Recognition of a BetI-type repressor domain by a nanobody

A surface that mixes hydrocarbon with charge poses a double problem: a binder must cover the nonpolar side chains while leaving the charged ones either paired or in water. The C-terminal domain-containing protein of the BetI-type transcriptional repressor family from Microbacterium presented such a site, largely on helices. All structures and outcomes described here were computed, and none was checked by experiment.

Target sequence: MTTAADDVLQLGIVERNLDRRELVRMFSIVSAEATDPGHEAHDWLRQRYARVIADYAGAIAADRAAGRIDPPVGDDTALAALVITGWEGVQIRWLADDSDPVAAMSLLLSSALRPRAA

Starting nanobody: EVQLVESGGGLVQTGGSLRLSCTASGSTDNIDVSGWYRQVPGTQYELVAGILPVGSTAYEDSVKGRFTISRDNAKNTLYLQMNSLKPEDTGMYYCAGFDYFRLIGSWGQGTQVTVSS

Predicted structure:
Amino acid sequence: MTTAADDVLQLGIVERNLDRRELVRMFSIVSAEATDPGHEAHDWLRQRYARVIADYAGAIAADRAAGRIDPPVGDDTALAALVITGWEGVQIRWLADDSDPVAAMSLLLSSALRPRAA
Amino acid sequence: EVQLVESGGGLVQTGGSLRLSCTASGSTDNIDVSGWYRQVPGTQYELVAGILPVGSTAYEDSVKGRFTISRDNAKNTLYLQMNSLKPEDTGMYYCAGFDYFRLIGSWGQGTQVTVSS
């Protein structure tokens, strides 16, 4: 059975030829606007980040305890925040220049989490 | 896992109206963006309208002013009110929900909308 960290690291799209680009663009635009504390989505955005970072940190902690990863950084919350921040960045680049978000994210994950060879 | 079920499609004359519904069940807490896609056979899927949990919306240009997406969080139901329908609106309409941070999408089996001349 895969861990929650493995589920977080899965980058595939389940397809009916649906292109998620427009939905990702919509989320990215609203998220940028919601950094303003006066924006109506500001509190929702803060709570969503807190929830997703906590979930990722828990998944990272579980992988560390099981010996599946060997990150050089011991702060699992900081690692989770790095992963989430990197994911947003690679998606914005993909929207802007059609770069490959899977390749960029795979590099981030391998460097930050250091998965052990099975 | 999220399950989505669409309803409300049908045959309607040009200028008419339809209201599509999409009821979600299962683990809906991590759906960050929801929307309606449509496909005319032999074409790519196109996003018709999208909505965030806080109510922010976006629309494809050709439906702006005619279609309204809305959400009833208490019923876990997404709606698409379609007014002033045109023959080019004919297609299969799909409800979709996305976990932005995991790139995991869910969608239903679709509901047919046919607009006659």

In the starting model, the nanobody's CDR3 loop set F101 among target F27, R48, Y49, V52, I84 and E88, while binder D32 and D99 formed salt bridges with target R48. CDR2 lay against target M26, F27, V30, A41 and W44, and the framework reached target L18 and L23. Each mutant was made from, and compared with, the working design, meaning the best one so far. All substitutions were in the binder.

1. With I104→R in CDR3, the nanobody was predicted to bind more tightly. The isoleucine had no steady partner, whereas the arginine formed a salt bridge with target D7, probably the source of the gain. Binder R102 also reached D7, and binder Y100 gained hydrogen bonds to target S28 and Q91. This mutant became the working design.

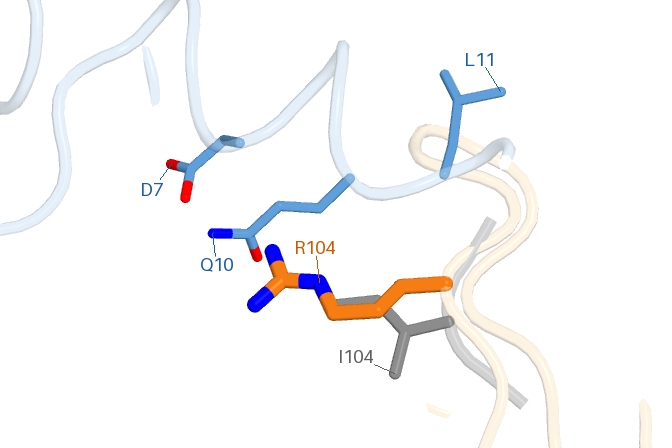
I104→R beside target D7, Q10 and L11, with the old side chain in gray, the new one in orange and target residues in blue. The close-ups each come from a single predicted structure, whose polar contacts are dashed; the text counts only contacts that most of the models share.

2. The CDR3 pair F98→W and F101→W was predicted to bind far more weakly. Binder W98 kept target R20 but lost L23, while binder W101 retained the phenylalanine's partners. CDR1 also lost contacts with target R48 and R51. The larger rings may have displaced the loops, though neither was tested alone.

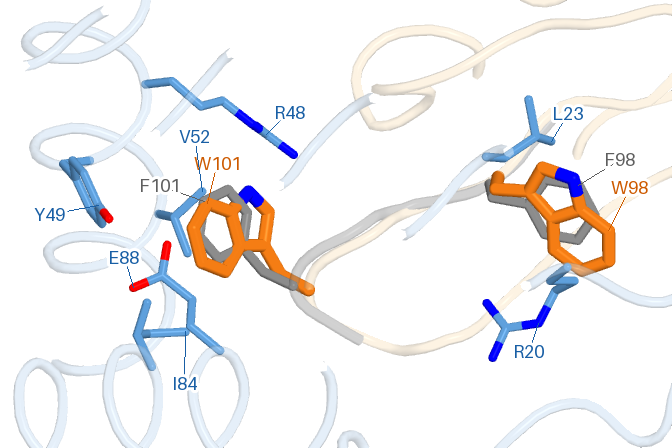
F98→W and F101→W among target R20, L23, R48, Y49, V52, I84 and E88.

3. Combining L52→Y in CDR2 with Y100→L in CDR3 gave a mutant predicted to bind much more weakly. Binder L52 had covered target M26, F27 and V30, and binder Y100 had lain against target V24, F27 and Q91. The mutant could not be placed reliably on the target, so no new contacts could explain the result.

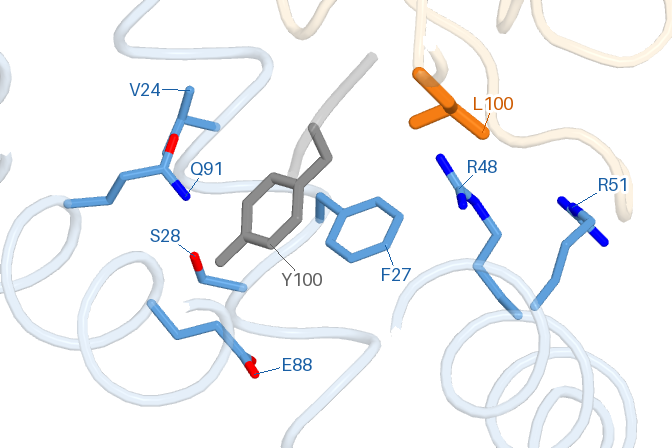
Y100→L laid onto the earlier pose, near target V24, F27, S28, E88 and Q91.

4. The mutant carrying F98→Y, Y100→E and R104→F was predicted to bind far more weakly. Binder Y98 traded target R20 and L23 for V24 and a hydrogen bond to Q91. Binder E100 paired with target R48 but lay near the like-charged E88, while binder D99 lost its own bridge to R48. Phenylalanine at 104 gave up the bridge to target D7. One new ion pair apparently could not offset these costs.

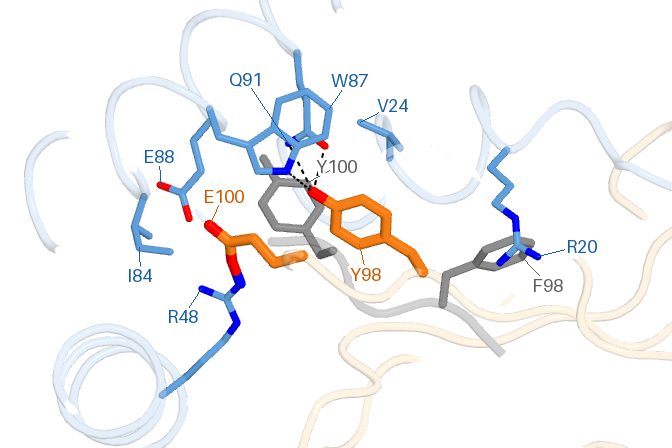
Y100→E and F98→Y with target R20, V24, R48, W87, E88 and Q91.

5. Together, V33→A in CDR1 and F98→L and L103→N in CDR3 produced a nanobody predicted to bind more tightly. Binder L98 kept target R20 and L23 and added V24, perhaps because a branched chain fitted this patch better than a ring. Binder A33 lost target F27, and binder N103 stayed on target W87 but left L11. No single substitution could be credited, and all three entered the working design.

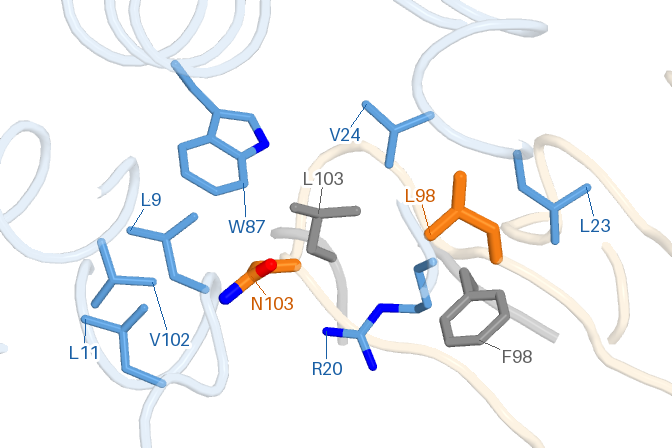
L103→N and F98→L near target L11, R20, L23, V24 and W87.

6. After L52→W and G105→K, the nanobody was predicted to bind much more weakly. In CDR2, the tryptophan left target M26 and reached S31 and W44, and binder A58 lost M26 as well. In CDR3, the lysine met target L18, where glycine had only grazed R20. Uncovering the methionine may have outweighed the added contacts.

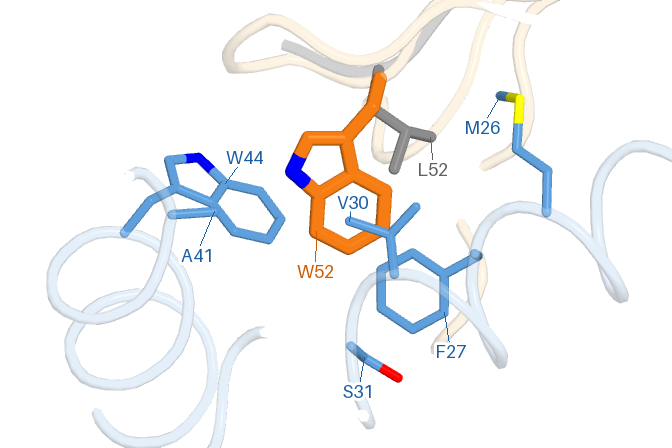
L52→W among target M26, F27, V30, S31, A41 and W44.

7. The single substitution D99→E in CDR3 left the nanobody predicted to bind far more weakly. Aspartate had formed a salt bridge with target R48, but glutamate merely brushed target I13. The whole binder shifted, and its framework Y37 lost a hydrogen bond to the backbone of target D19. Since the charge was unchanged, the extra methylene group seemed to spoil the geometry of the pair.

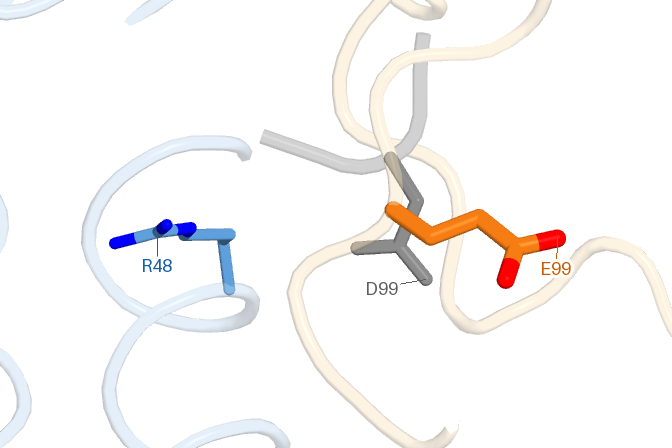
D99→E beside target R48.

8. With A33→S in CDR1 and T57→Q in CDR2, the mutant was predicted to bind about as tightly as before. Serine touched target L23 as alanine had, and binder position 57 remained at the fringe of target M26. The working design was left unchanged.

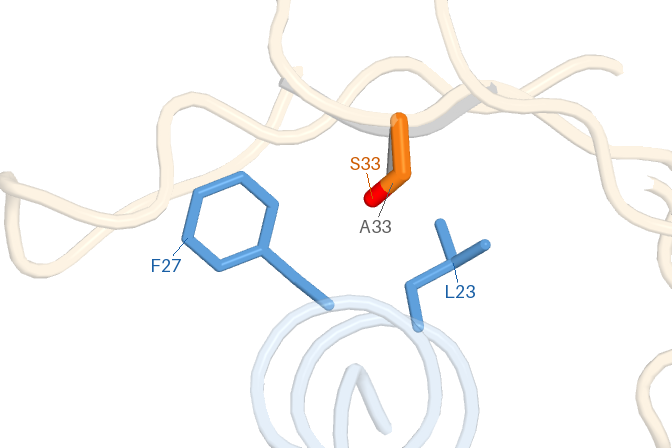
A33→S near target L23 and F27.

9. A mutant with V54→G, S56→V and Y100→F was predicted to bind more weakly. In CDR2, glycine surrendered the packing on target A41 and W44, while the new valine gained target V30. Binder F100 kept the tyrosine's contacts. The lost packing was the most visible cost, although the missing hydroxyl might also have mattered.

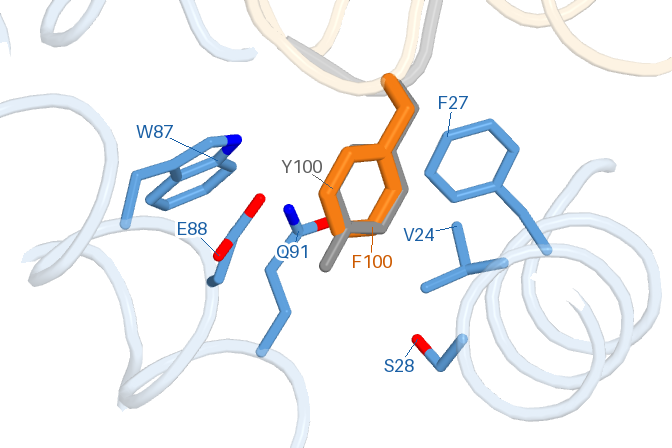
Y100→F among target V24, F27, S28, W87, E88 and Q91.

10. Introducing G50→Y, S56→L and Y100→W gave a nanobody predicted to bind much more weakly. Binder Y50 lay on target L23 and M26, which glycine had hardly reached, and binder L56 met target E40. Binder W100 gained target R48 but lost E88 and the backbone hydrogen bond to W87. Framework Y37 came away from target D19 and L23, suggesting that the added bulk displaced existing contacts.

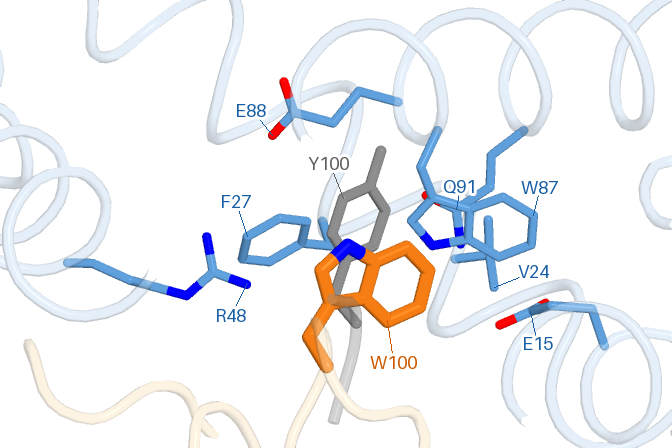
Y100→W with target V24, F27, R48, W87, E88 and Q91.

11. The CDR3 mutant Y100→H, N103→Y was predicted to bind more weakly. Histidine made hydrogen bonds to target R48 and, through its backbone, Y56, but lost the packing on V24, F27, E88 and Q91. Binder position 103 moved from target W87 to R16. The new polar contacts were probably a poor exchange for a well-packed ring.

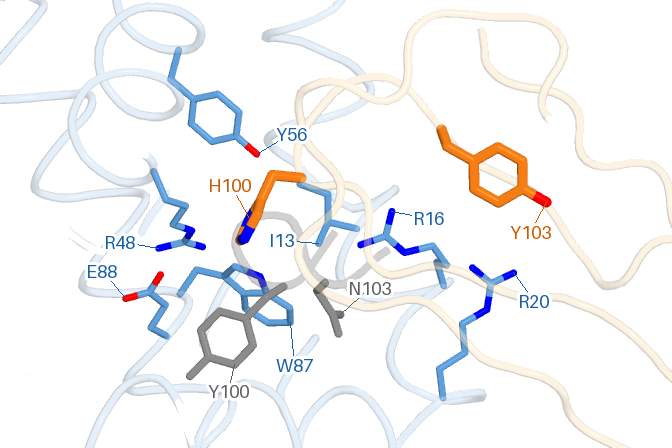
Y100→H and N103→Y, with the old binder laid onto the new pose, near target R16, R48, Y56, W87 and E88.

12. With D32→W, A33→L and R104→E, the nanobody was predicted to bind far more weakly. Binder D32 had paired with target R48, A33 had touched target L23, and R104 had at this stage hydrogen-bonded to target Q10. No dependable model of the complex emerged. Removing one charge and reversing another near target D7 were plausible causes, but remained conjecture.

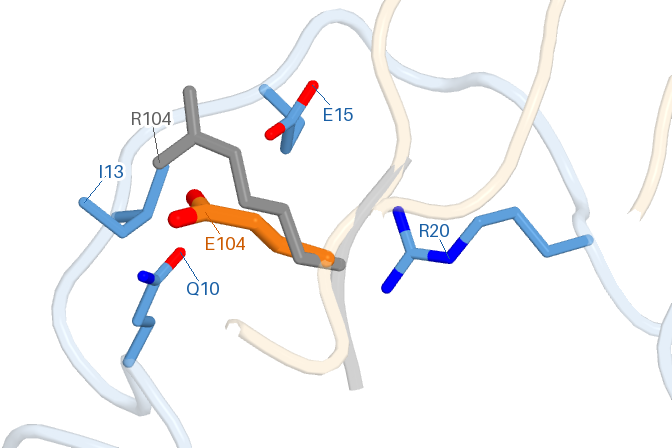
R104→E laid onto the earlier pose, near target Q10, I13, E15 and R20.

13. The pair A33→V and S56→V yielded a mutant predicted to bind more tightly. Restored to CDR1, valine extended the contact from target L23 to M26 and F27. In CDR2, valine rested on target V30 and E40, which serine had only skimmed. Modest nonpolar additions seemed to fill available space, and both were carried into the working design. S56→V had also been in mutant 9, a reminder that a combined outcome does not judge each part.

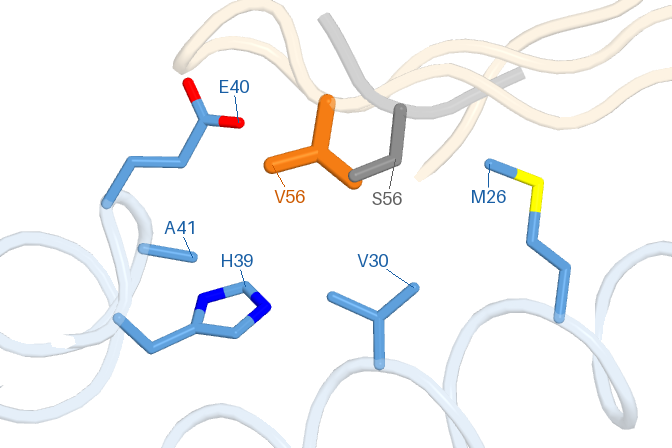
S56→V beside target M26, V30, H39, E40 and A41.

14. The combination of D32→H, G50→W and P53→M was predicted to bind much more weakly. Binder D32 had bridged to target R48 and shared target W44 with binder P53, while binder G50 had lain just off target M26. The mutant's position was too uncertain to interpret, leaving lost charge and crowding only as possibilities.

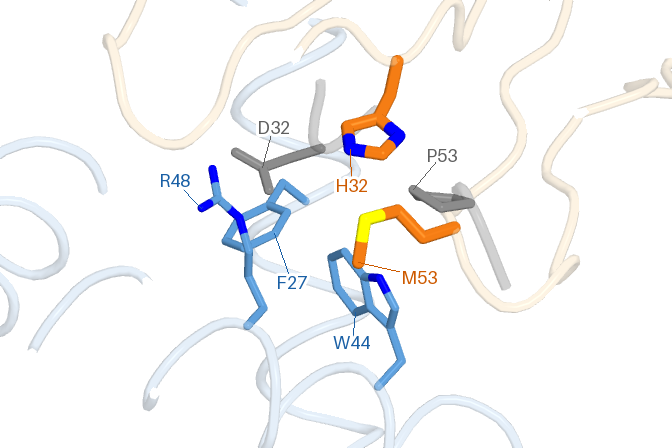
D32→H and P53→M laid onto the earlier pose, with target F27, W44 and R48.

15. Bearing N30→R, T57→N and L98→A, the nanobody was predicted to bind far more weakly. In CDR1, N30 had hydrogen-bonded to target R48 and R51, but arginine found no lasting partner, perhaps through repulsion. Alanine scarcely reached target L23 and V24, which leucine had covered, and binder position 57 stayed peripheral. Binder D99 also lost its salt bridge.

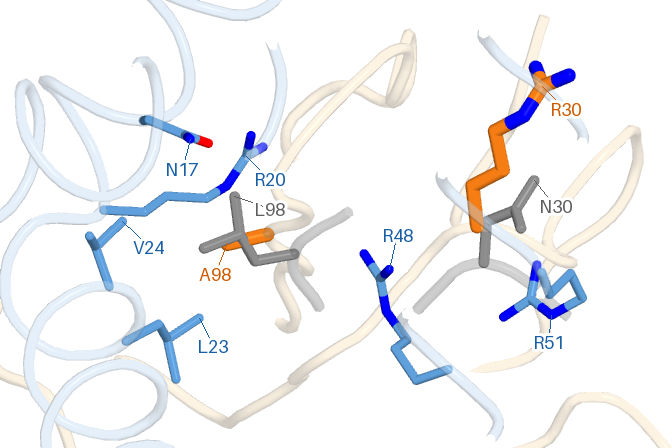
L98→A and N30→R with target R20, L23, V24, R48 and R51.

16. Y100→F with N103→L gave a mutant predicted to bind more weakly. Phenylalanine kept the tyrosine's partners and added target V24. Leucine lay on target R20, W87 and Q91, but lacked the asparagine's hydrogen bond to R20. Added nonpolar contact apparently did not compensate for removing the polar groups.

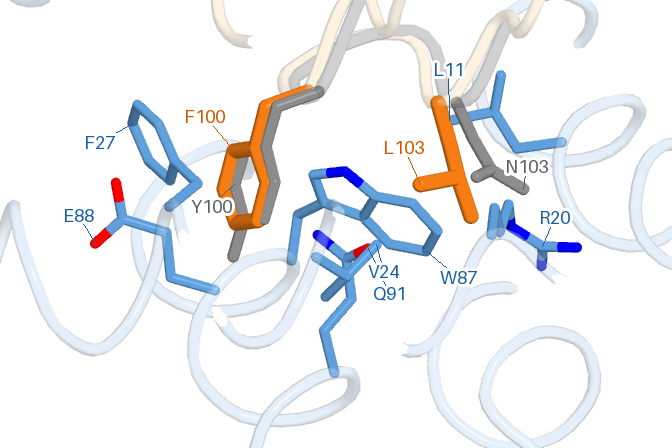
Y100→F and N103→L among target R20, V24, F27, W87, E88 and Q91.

17. When D29→I accompanied N103→L, the nanobody was predicted to bind much more weakly. Isoleucine lost the backbone hydrogen bond to target R51, and neighboring binder N30 lost its bonds to target R48. Leucine left target R20, kept W87 and reached L11 and N17. The CDR1 aspartate may have helped hold its loop against the arginines, though its effect was not isolated.

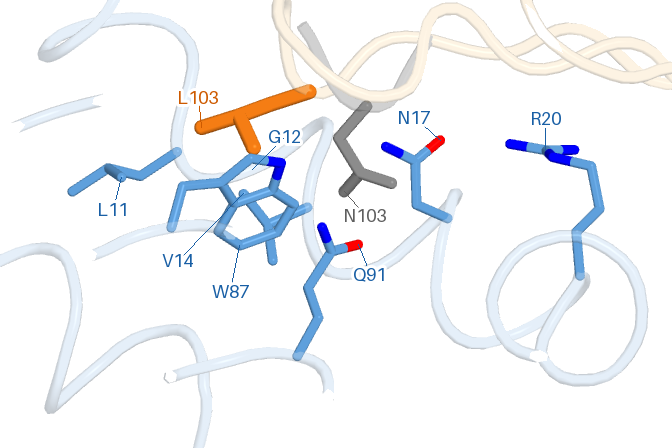
N103→L near target L11, N17, R20, W87 and Q91.

18. The mutant with V33→F, I51→V and L52→I was predicted to bind far more weakly. Binder F33 lost target F27, binder I52 lost target W44, and binder position 51 remained marginal. Framework Y37 and L47 both left target L23. All three side chains stayed nonpolar, so size and branching were the likely causes.

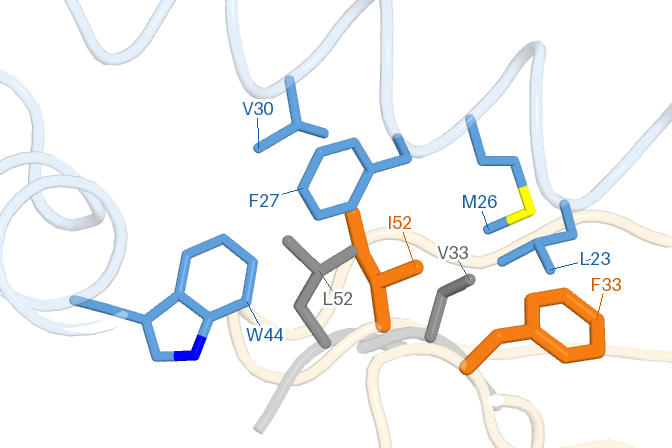
L52→I and V33→F with target L23, M26, F27, V30 and W44.

The best design was mutant 13, which differed from the start by S56→V, F98→L, L103→N and I104→R. Its interface was modelled with confidence, and it was predicted to bind far more tightly than the starting nanobody.

Final sequence: EVQLVESGGGLVQTGGSLRLSCTASGSTDNIDVSGWYRQVPGTQYELVAGILPVGVTAYEDSVKGRFTISRDNAKNTLYLQMNSLKPEDTGMYYCAGLDYFRNRGSWGQGTQVTVSS

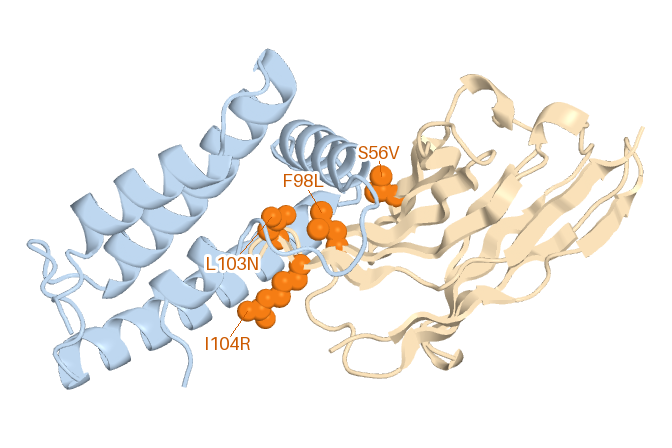
The final complex, with the target in pale blue, the binder in pale orange and side chains that differ from the start as orange spheres.

The predictions favored a binder with an aromatic center: Y100 against target F27, E88 and Q91, and F101 among target Y49, V52 and I84. Every mutant that replaced either was predicted to bind more weakly, though each carried other substitutions too. Around this center they favored closely matched polar partners: binder D32 and D99 for target R48, binder D29 and N30 beside target R48 and R51, binder N103 for target R20, and binder R104 for target D7.

Over the target's nonpolar stretch of L23, V24, M26, V30 and W44, the predictions favored medium aliphatic side chains, with leucine at binder positions 52 and 98 and valine at 33, 54 and 56. They disfavored combinations that put large rings at 33, 50 or 52, trimmed 54 or 98 to very small residues, or removed the partners of the target's arginines. At binder position 99, even the right charge on a slightly longer side chain was predicted to weaken binding greatly.